# Mutations in an antibody Fv directed at a RidA family protein

The target is a RidA family protein from Actinomycetes, and the sequence used may represent one domain of it. The modelled site spans helices and nearby loops, where nonpolar side chains lie among many acidic ones.

Target sequence: MPRRSIEIPGLHHGKAPIPQAALVGPLLTSSGINGLDPDSGTVPSSVDEQIALIFANIGRIMDAAGGTTADIAKCTFFVRDRSARSAIDPHWVEMFPDESSRPARHTLEYALAHPLLAQCELIAYLDKR

Starting Fv: VH: QVQLVQSGAEVKKPGASVKVSCKAFGYTPFIPLLHWVRQAPGQGLEWVGWIKLFPSETRYAQKFQGRVTMTRDTSISTAYMELSRLRSDDTAVYYCARFPYIKDGESSSWGQGTMVTVSS VL: DIQMTQSPSSVSASVGDRVTIACQASQYISNNLNWYQQRPGKAPQLLIYKASYLQSGVPSRFSGSGSGTDFTLTINSLQPEDFATYYCQQDRRGIYTFGGGTKLEIK

A model of the two together, with the target as the first chain:
């Protein structure tokens, strides 16, 4: 199975030589998904704004891979402070409004490099279209 | 905090189609779920469906399945609703709306509405 | 789709009265029920979410209750600004459905 790197203009990991995601057959896995604004190149200081951008960037990754948010099997969130967990739920419910059809979710406290307050990674399975 | 601005009023004949636009303004161009709701004169609210903008996914109320198509152009932060095979009982104000999962200080956002009149 | 039945369709009441509006879902919806207020010529505004939580800025004379299939909106001590149309709306299962509305009119 050929592997394809998924790149999104304006989203980057600094100098690290890694893509936003990789697609191997129907399996999509992401690198760290940051609250980075791809237009301005900045990470907001607010955890709420970073989480909003993380969800926007999830959508961009799925679109670039040729999938939809329905193909997401699991999201893992990393937060610097446990209090950020409640900021995830509004975006989660809006992205996945059918409570019988939500991805698996796990949230971990983690010492993220400044200025990151939150980060996500995802696993998706893309059925043939 | 999201502002929704809709296209202007339309007058159509039975059997035609109408396409209503809804442009979003705000802090982020990402609108996870944009709804369309209509209200006939003197009548109640009727949910038509929703569209996700990234990537595009749709869900329609059963009543409109087969006659409604929702699309988007993410480059200009605009969603569209097209209703085909119009009949006189499609006369209504059509709203685009965002129903965020509730958080303090944020209410639902509604466009100003687009009157669509279907008459022979 | 889930159907929402709202009753009564209209109510005549006086300032200071207590009014109760009922909403019934055709299927179990847990507490996924919102109440909206719509004044003439205006877009609807959220009043109550998750069956019983007041939206920010909504007066405490409004309250909601219920779960499962049967829900109520109660307005204690009606004020002149409360004469409007009220809608329940369910949002479970990624499908959104409004009740038929209850018009609250001045007696």
């Amino acid at each position: 199975m050929p592997r394809r790197s998924i790149e999104i203009p304006g989203l980057h990991h600094g100098k690290a030589p890694i893509p936003q995601a990789a697609l191997v057959g129907p399996l999509l896995t992401s690198s760290g998904i940051n609250g980075l604004d791809p237009d301005s190149g900045t990470v907001p200081s607010s955890v709420d704004e970073q989480i909003a951008l993380i969800f926007a960037n999830i959508g961009r990754i799925m679109d670039a891979a040729g999938g939809t948010t329905a193909d997401i099997a699991k999201c893992t969130f990393f937060v610097r402070d446990r209090s950020a967990r409640s900021a995830i739920d509004p975006h989660w419910v809006e992205m996945f409004p059918d409570e019988s059809s939500r991805p698996a979710r796990h949230t971990l406290e983690y010492a993220l490099a400044h200025p990151l307050l939150a980060q996500c990674e995802l696993i998706a399975y893309l059925d043939k279209r | 905090q999201v502002q929704l601005v809709q296209s202007g009023a339309e007058v159509k004949k039975p059997g035609a189609s109408v396409k209503v636009s809804c442009k979003a303004f705000g802090y982020t161009p990402f609108i996870p779920l944009l709804h369309w709701v209509r209200q006939a004169p003197g009548q109640g609210l009727e949910w038509v469906g929703w569209i996700k903008l990234f990537p595009s996914e749709t869900r329609y109320a059963q009543k409109f399945q087969g006659r409604v198509t929702m699309t988007r152009d993410t480059s200009i932060s605009t969603a569209y609703m097209e209703l085909s095979r119009l009949r006189s009982d499609d006369t209504a104000v059509y709203y685009c709306a965002r129903f965020p999962y509730i958080k303090d200080g944020e209410s639902s956002s509604w466009g100003q509405g687009t009157m669509v009149t279907v008459s022979s | 789709d889930i159907q929402m039945t709202q009753s009564p369709s209209s109510v005549s009441a006086s300032v200071g009265d207590r009014v109760t509006i009922a909403c019934q879902a055709s299927q179990y919806i847990s507490n996924n029920l919102n109440w909206y207020q719509q004044r003439p010529g205006k877009a609807p505004q959220l009043l109550i979410y998750k069956a019983s939580y007041l939206q920010s800025g909504v007066p405490s004379r409004f309250s909601g209750s219920g779960s499962g299939t049967d829900f109520t909106l109660t307005i204690n001590s009606l004020q002149p600004e409360d004469f409007a149309t009220y809608y329940c709306q369910q949002d479970r299962r990624g499908i959104y459905t409004f009740g038929g509305g209850t018009k609250l009119e001045i007696k």

Residues are numbered sequentially along each chain, not by an antibody scheme. Every structure and outcome here comes from computation, and none has been measured in an experiment.

## Heavy p.Lys103Gly and p.Asp104Leu

Introducing p.Lys103Gly and p.Asp104Leu into heavy CDR3 makes predicted binding weaker than in the starting design. The mutations remove two opposite charges and probably loosen the loop. Neither Fv can be placed reliably on the target, so contacts cannot explain the difference. The starting design is kept.

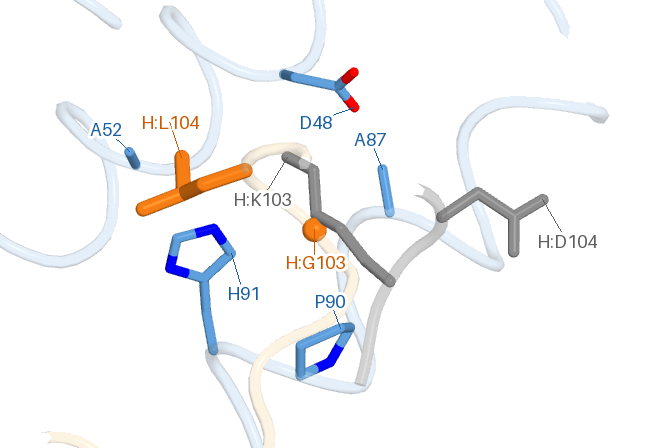
Heavy p.Lys103Gly and p.Asp104Leu near target Asp48, Ala87, Pro90 and His91, with the old binder laid onto the new pose, old side chains gray, new ones orange and target residues blue. Dashes in these pictures mark polar contacts in a single prediction; the description keeps to bonds found in a majority of the models.

## Heavy p.Pro32Leu, p.Pro55Ala and p.Ile102Thr

With p.Pro32Leu, p.Pro55Ala and p.Ile102Thr, in heavy CDR1, CDR2 and CDR3 respectively, predicted binding is much stronger. The Fv now adopts a well-defined position. Heavy Leu32 nestles against target Phe55, His91, Glu94 and Met95, and its backbone hydrogen-bonds to Glu94. Heavy Thr102 rests on target Pro90, while heavy Ala55 only grazes target Gly59, Asp63 and Thr69.

Leucine plausibly suits this partly nonpolar patch, and it has the backbone NH that proline lacks, although the gain belongs to the three mutations jointly. All are carried forward.

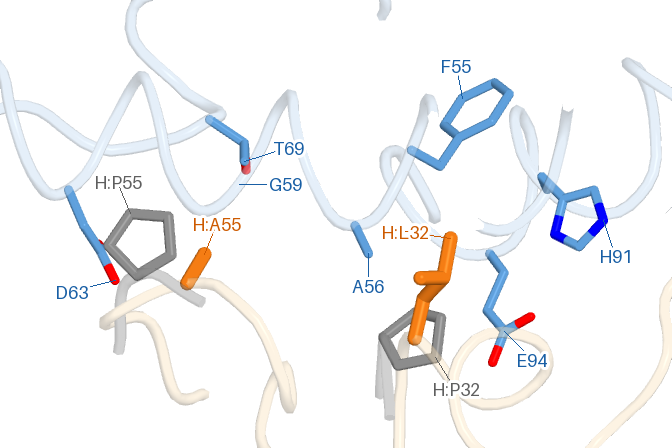
Heavy p.Pro32Leu and p.Pro55Ala with target Phe55, Gly59, Asp63, Thr69, His91 and Glu94.

## Heavy p.Ser56Asp and p.Glu57Arg

The heavy CDR2 pair p.Ser56Asp and p.Glu57Arg is strongly disfavored by the calculation. In the best design so far, heavy Ser56 hydrogen-bonds to target Asp63 through both backbone and side chain, and heavy Glu57 lies against target Thr68 and hydrogen-bonds to Thr69. The variant has no dependable placement. Repulsion between the new aspartate and target Asp63 is a likely contributor, and the charge reversal next door may add to the damage.

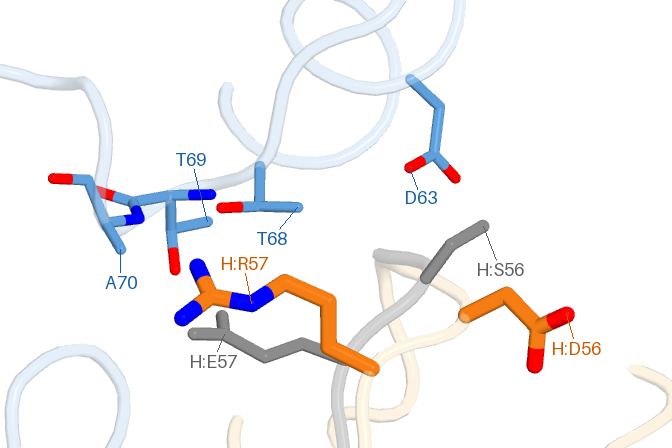
Heavy p.Ser56Asp and p.Glu57Arg overlaid on the earlier pose, beside target Asp63, Thr68, Thr69 and Ala70.

## Heavy p.Pro29Phe and p.Arg98Asn

Combining p.Pro29Phe in heavy CDR1 with p.Arg98Asn in heavy CDR3 gives stronger predicted binding. Heavy Pro29 touches target Ala52 and Leu53, and the larger phenylalanine also reaches Glu49. Heavy Arg98 forms a salt bridge with target Glu94, whereas asparagine makes no lasting contact. Elsewhere, heavy Phe30 gains packing against target His91, and light Arg93 gains packing and a backbone hydrogen bond with target Glu99.

The broader contact may outweigh the lost salt bridge, but the two mutations are not separated. This variant becomes the best design so far.

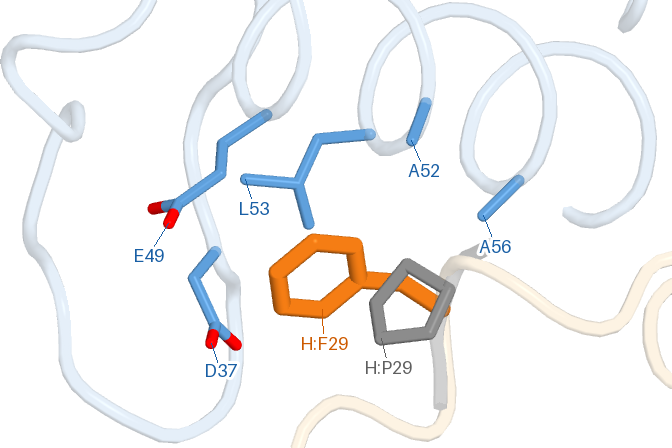
Heavy p.Pro29Phe with target Asp37, Glu49, Ala52, Leu53 and Ala56.

## Heavy p.Phe54Val and p.Tyr101Phe, light p.Gly94His

Heavy p.Phe54Val and p.Tyr101Phe, together with p.Gly94His in light CDR3, leave predicted binding much weaker. Beforehand, heavy Phe54 lies across target Ala56 and Arg60, heavy Tyr101 meets target Val93, and light Gly94 shares a backbone hydrogen bond with target Pro97. Afterwards the position of the Fv is uncertain. Valine may be too short to replace the ring, and histidine may crowd the close backbone approach that glycine allows.

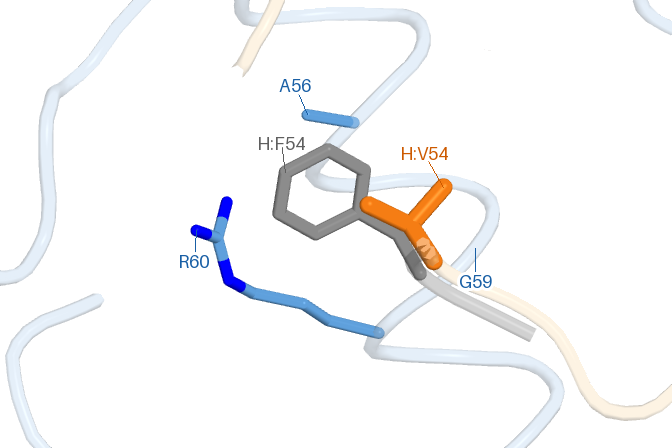
Heavy p.Phe54Val with target Ala56, Gly59 and Arg60.

## Heavy p.Phe30Ser and p.Tyr101Leu

The variant carrying heavy p.Phe30Ser and p.Tyr101Leu is disfavored by the calculation. Heavy Phe30 spans target Asp48, Glu49, Ala52 and His91, while serine only brushes Ala52 and Glu94. Heavy Leu101 trades the packing on target Val93 for a faint contact with Pro90. Heavy Tyr27 now leans on target Glu49, but this apparently does not make up for the surface lost with the two rings.

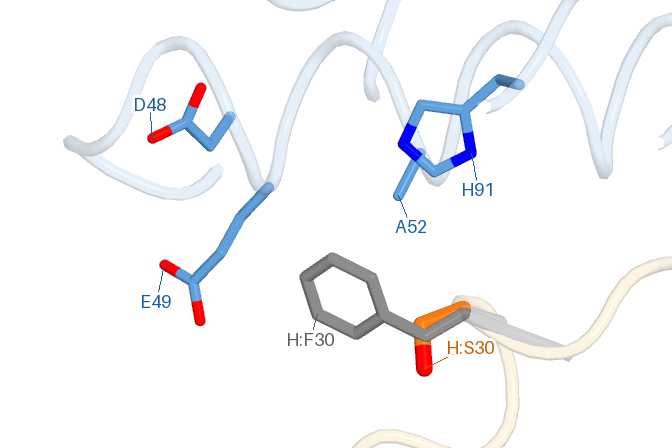
Heavy p.Phe30Ser with target Asp48, Glu49, Ala52 and His91.

## Heavy p.Phe54Tyr, p.Tyr101Leu and p.Asp104Leu

After heavy p.Phe54Tyr, p.Tyr101Leu and p.Asp104Leu, predicted binding is essentially unchanged. Heavy Tyr54 keeps the packing on target Ala56 and Arg60 and the backbone hydrogen bond with Arg60, which suggests that either ring fits. Heavy Leu101 skims target Pro90 and Val93, and heavy position 104 has no stable contact before or after. Packing is lost between heavy Lys52 and target Met95, and between light Arg93 and target Glu99, without evident net cost. The mutations are not adopted.

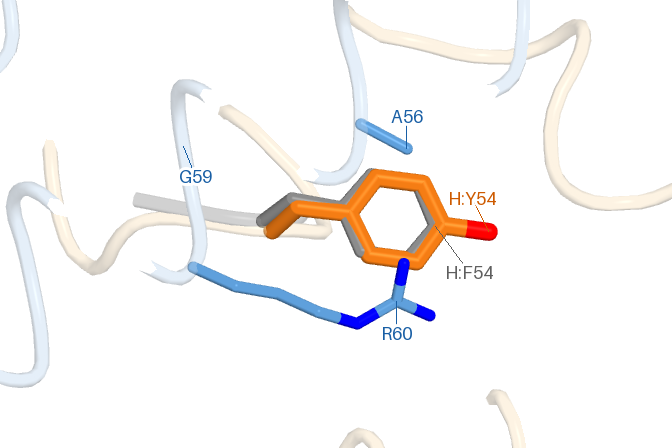
Heavy p.Phe54Tyr with target Ala56, Gly59 and Arg60.

## Heavy p.Phe29Met, p.Phe30Met and p.Leu32Ile

Three heavy CDR1 mutations, p.Phe29Met, p.Phe30Met and p.Leu32Ile, weaken predicted binding. Heavy Met29 keeps the partners of phenylalanine, but heavy Met30 holds only target His91. Heavy Ile32 packs where leucine does, yet lacks the backbone hydrogen bond to target Glu94. Light Arg93 also loses its packing and backbone bond with target Glu99. Since all three replacements are nonpolar, shape seems to matter in this loop as well as hydrophobicity.

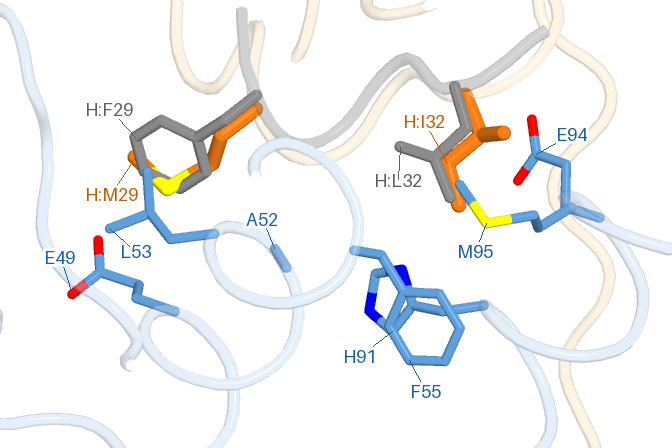
Heavy p.Phe29Met and p.Leu32Ile with target Glu49, Ala52, Leu53, Phe55, His91, Glu94 and Met95.

## Heavy p.Phe30Ser, p.Ala55Pro and p.Thr102Ile

When heavy p.Phe30Ser accompanies the reversions p.Ala55Pro and p.Thr102Ile, predicted binding is far weaker. Heavy Ser30 hardly reaches target Ala52 and His91, and heavy Ile102 loses target Pro90. Heavy Pro55 packs more closely than alanine, against target Gly59, Asp63 and Thr69, but its neighbors heavy Phe54 and Ser56 lose their hydrogen bonds to target Arg60 and Asp63. Proline may therefore be distorting CDR2.

New contacts from heavy Asn98 to target Glu94 and from heavy Tyr101 to target Asp89 do not compensate.

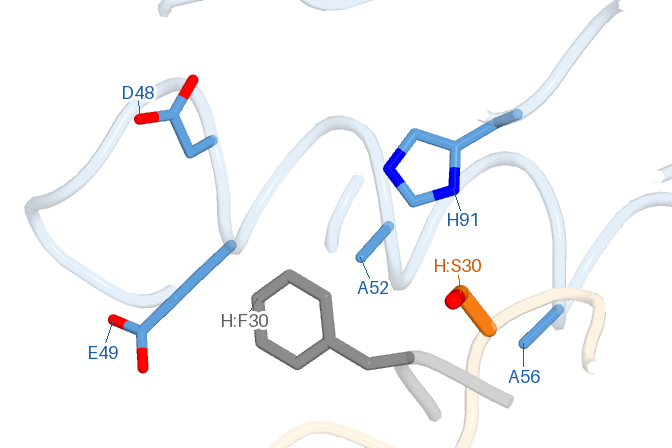
Heavy p.Phe30Ser with target Asp48, Glu49, Ala52, Ala56 and His91.

## Heavy p.Phe54His and p.Ser56Leu, light p.Arg92Lys

The combination of heavy p.Phe54His and p.Ser56Leu with light p.Arg92Lys is strongly disfavored by the calculation. Heavy His54 gives up target Ala56 and Arg60 for a marginal contact with Gly59, and heavy Leu56 has no hydroxyl to offer target Asp63. In light CDR3, Lys92 keeps the salt bridge to target Glu99 but not the packing.

The Fv also shifts: heavy Phe29 leaves its patch, and heavy Phe30 moves onto target Ala56 and Arg60. This suggests that the CDR2 contacts help hold CDR1 in register.

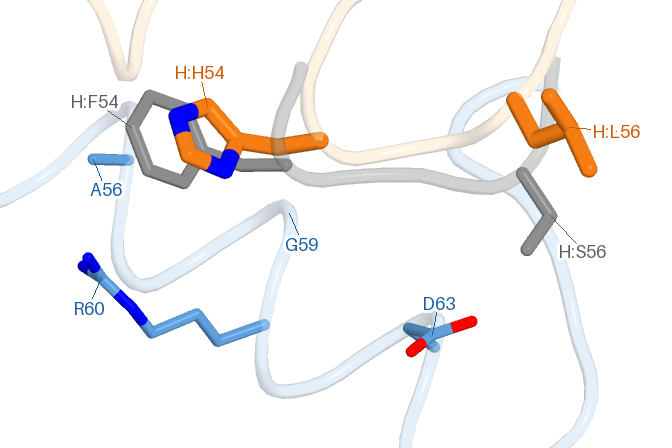
Heavy p.Phe54His and p.Ser56Leu with target Ala56, Gly59, Arg60 and Asp63.

## Heavy p.Leu32Asn, p.Trp50Arg and p.Ala55Gln

Heavy p.Leu32Asn in CDR1, with p.Trp50Arg and p.Ala55Gln in CDR2, makes predicted binding much weaker. No credible complex emerges. In the best design so far, heavy Leu32 occupies the patch around target Phe55 and Met95, heavy Trp50 covers target Pro97, and heavy Ala55 sits near target Gly59 and Thr69. Polar replacements probably suit the first two contacts poorly, and glutamine may be too long for the third.

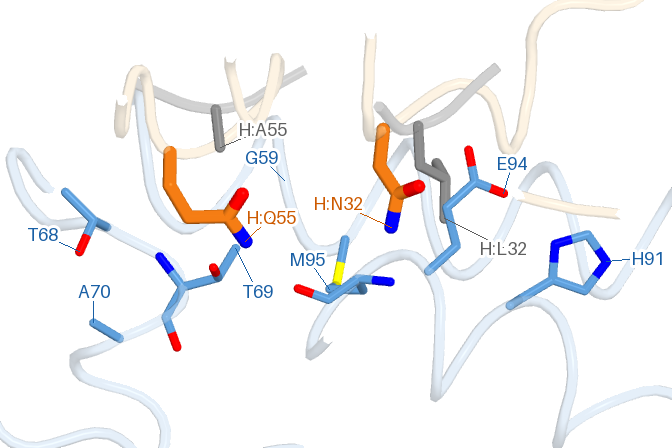
Heavy p.Leu32Asn and p.Ala55Gln overlaid on the earlier pose, near target Gly59, Thr69, His91, Glu94 and Met95.

## Heavy p.Lys52Asn and p.Asp104Leu

Pairing p.Lys52Asn in heavy CDR2 with p.Asp104Leu in heavy CDR3 yields weaker predicted binding. Heavy Lys52 hydrogen-bonds to target Thr69 and to the backbone of Met95, and asparagine, apparently too short, keeps neither bond. Heavy Leu104 finds new packing on target Asp48 and Ala87, but heavy Phe30 and Leu32 both lose target His91, and the leucine also loses target Phe55. Either mutation could underlie this loosening of CDR1.

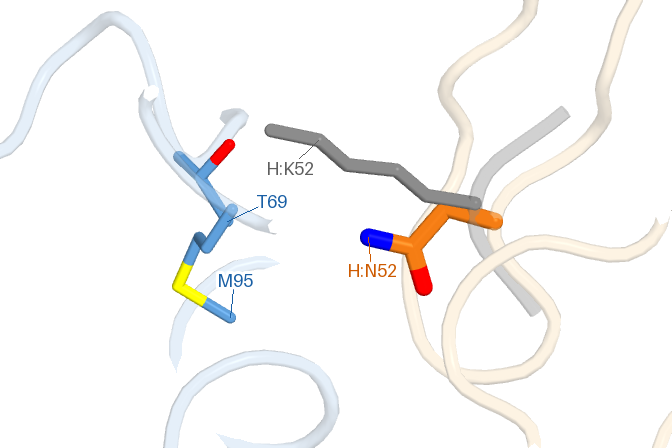
Heavy p.Lys52Asn with target Thr69 and Met95.

## Heavy p.Phe54Tyr and p.Tyr101Leu

Heavy p.Phe54Tyr with p.Tyr101Leu is neither favored nor disfavored by the calculation. Heavy Tyr54 preserves the contacts of phenylalanine and adds target Gly59, while heavy Leu101 settles against target Pro90 and Glu94 instead of Val93. The earlier variant that also carries heavy p.Asp104Leu fares similarly, so that mutation appears to matter little in this setting. Tolerance of heavy Leu101 also hints that losing heavy Phe30 is the main cost when those two positions change together. The best design so far stays as it is.

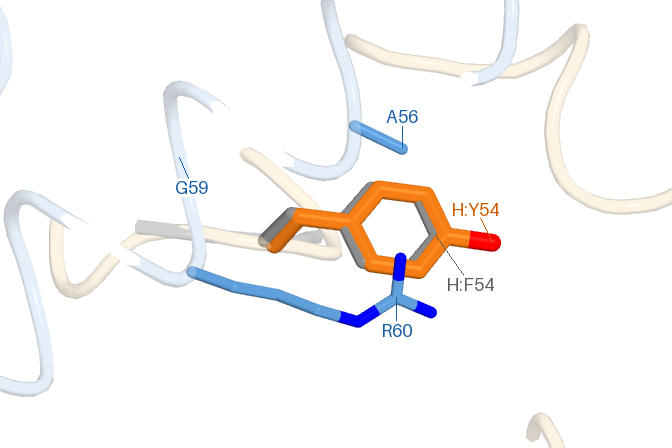
Heavy p.Phe54Tyr beside target Ala56, Gly59 and Arg60.

## Heavy p.Leu32Arg, p.Phe54Tyr and p.Tyr101Glu

With heavy p.Leu32Arg, p.Phe54Tyr and p.Tyr101Glu, predicted binding is far weaker, and the Fv has no settled position. Heavy Tyr54 is tolerated in two other variants, so the new charges are the likelier cause. Arginine would put a long, charged side chain where leucine meets target Phe55 and Met95. Glutamate would replace the ring on target Val93, close to the acidic Glu94.

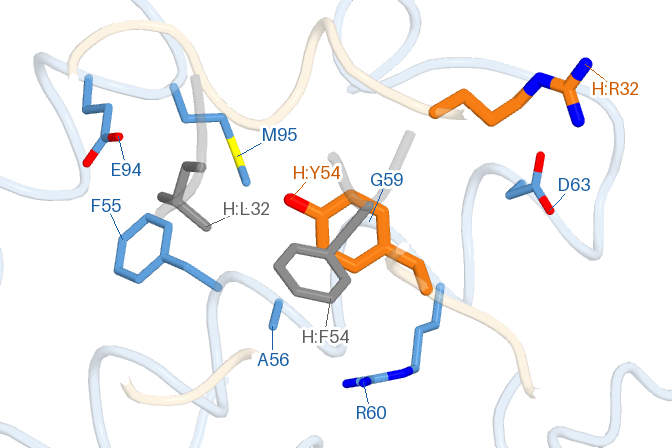
Heavy p.Leu32Arg and p.Phe54Tyr with target Phe55, Ala56, Arg60, Glu94 and Met95.

## Heavy p.Leu32Pro, p.Asn98Arg and p.Thr102Ile

Restoring three starting residues through heavy p.Leu32Pro, p.Asn98Arg and p.Thr102Ile is strongly disfavored by the calculation. The complex becomes uncertain even though heavy Phe29 and Ala55 remain. Proline cannot donate a backbone hydrogen bond to target Glu94, and isoleucine may not keep the contact of threonine with target Pro90. Heavy Arg98 occurs in an earlier, well-placed design, so the other two reversions are more probably responsible.

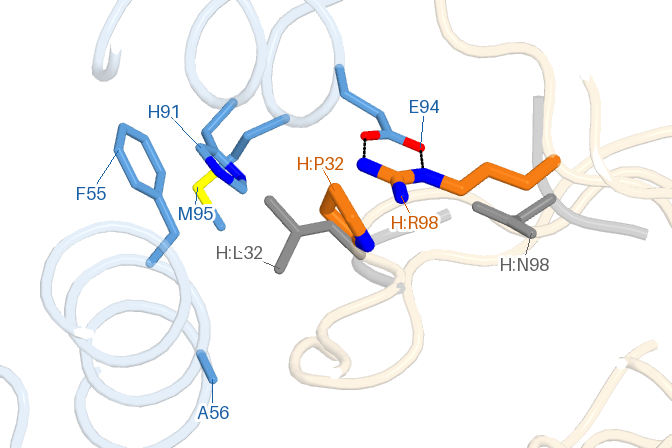
Heavy p.Leu32Pro and p.Asn98Arg with target Phe55, Ala56, His91, Glu94 and Met95.

## Heavy p.Tyr27Ala, p.Phe29Leu and p.Ser56Gly

Heavy p.Tyr27Ala and p.Phe29Leu in CDR1, plus p.Ser56Gly in CDR2, greatly weaken predicted binding. Before the change, heavy Tyr27 just reaches target Glu49, heavy Phe29 covers target Glu49, Ala52 and Leu53, and heavy Ser56 hydrogen-bonds to target Asp63. Trimming all three may remove support from two loops at once, but the variant cannot be placed well enough to show which loss matters.

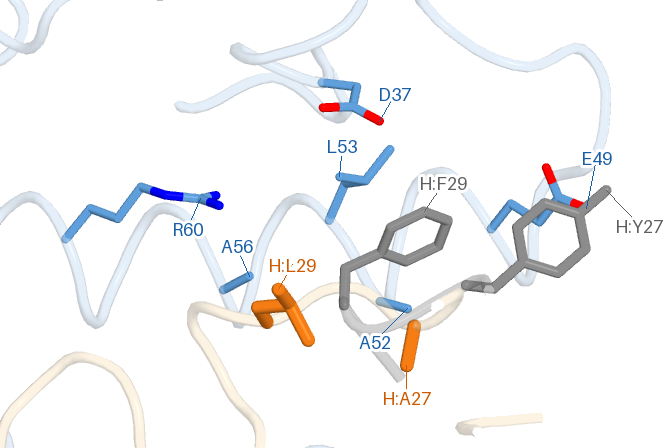
Heavy p.Tyr27Ala and p.Phe29Leu overlaid on the earlier pose, near target Asp37, Glu49, Ala52 and Leu53.

## Heavy p.Phe29Tyr, light p.Arg93Ala and p.Gly94Lys

For heavy p.Phe29Tyr with light p.Arg93Ala and p.Gly94Lys, predicted binding is much weaker, with no trustworthy arrangement of the complex. Light Arg93 normally lies along target Asp98, Glu99 and Ser100, forming a salt bridge with the first and hydrogen bonds with the others. Alanine cannot supply those side-chain interactions. Lysine may disturb the backbone bond between light Gly94 and target Pro97, and the added hydroxyl of heavy Tyr29 may also carry a cost.

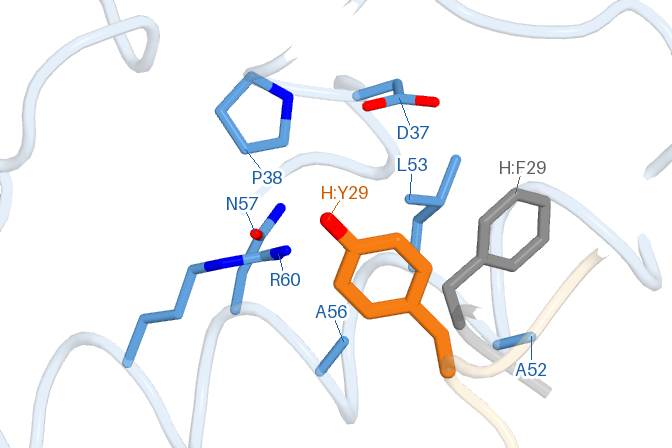
Heavy p.Phe29Tyr overlaid on the earlier pose, near target Asp37, Pro38, Ala52, Leu53 and Asn57.

## The design with heavy p.Pro29Phe, p.Pro32Leu, p.Pro55Ala, p.Arg98Asn and p.Ile102Thr

The best design overall carries these five heavy-chain mutations and the original light chain. Its predicted binding is much stronger than that of the starting Fv, and its interface is modelled with confidence.

Final Fv: VH: QVQLVQSGAEVKKPGASVKVSCKAFGYTFFILLLHWVRQAPGQGLEWVGWIKLFASETRYAQKFQGRVTMTRDTSISTAYMELSRLRSDDTAVYYCANFPYTKDGESSSWGQGTMVTVSS VL: DIQMTQSPSSVSASVGDRVTIACQASQYISNNLNWYQQRPGKAPQLLIYKASYLQSGVPSRFSGSGSGTDFTLTINSLQPEDFATYYCQQDRRGIYTFGGGTKLEIK

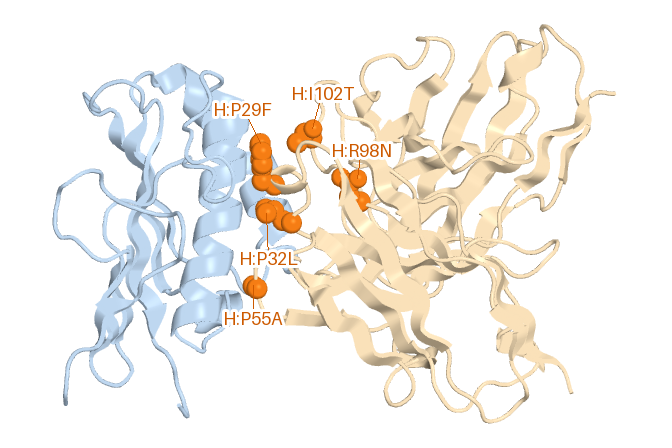
The whole final complex, with the target pale blue, the binder pale orange and the side chains that differ from the start as orange spheres.

Against this target, the predictions favor a nonpolar heavy CDR1 laid across the helices: phenylalanines at heavy 29 and 30 around target Ala52, and leucine at heavy 32 against target Phe55, His91 and Met95. The backbones of heavy 32 and 33 hydrogen-bond to target Glu94.

In heavy CDR2, they favor Trp50 on target Pro97, the long Lys52 reaching target Thr69 and Met95, phenylalanine or tyrosine at heavy 54, and a small alanine at heavy 55. Polar contacts complete the modelled interface: heavy Ser56 and framework Arg72 with target Asp63, heavy Glu57 with target Thr69, and light Arg92 and Arg93 with the acidic loop at target Asp98 and Glu99. Light Gly94 bonds to the same loop through its backbone. In heavy CDR3, Thr102 meets target Pro90, and position 101 accepts leucine as well as tyrosine, at least alongside heavy Tyr54.

The predictions disfavor variants with proline, polar or charged residues at heavy 32, smaller side chains in place of the rings at heavy 29, 30 and 54, an acid facing target Asp63, or replacements for light Arg93 and Gly94. Because the mutations come in groups, these preferences at single positions remain inferences.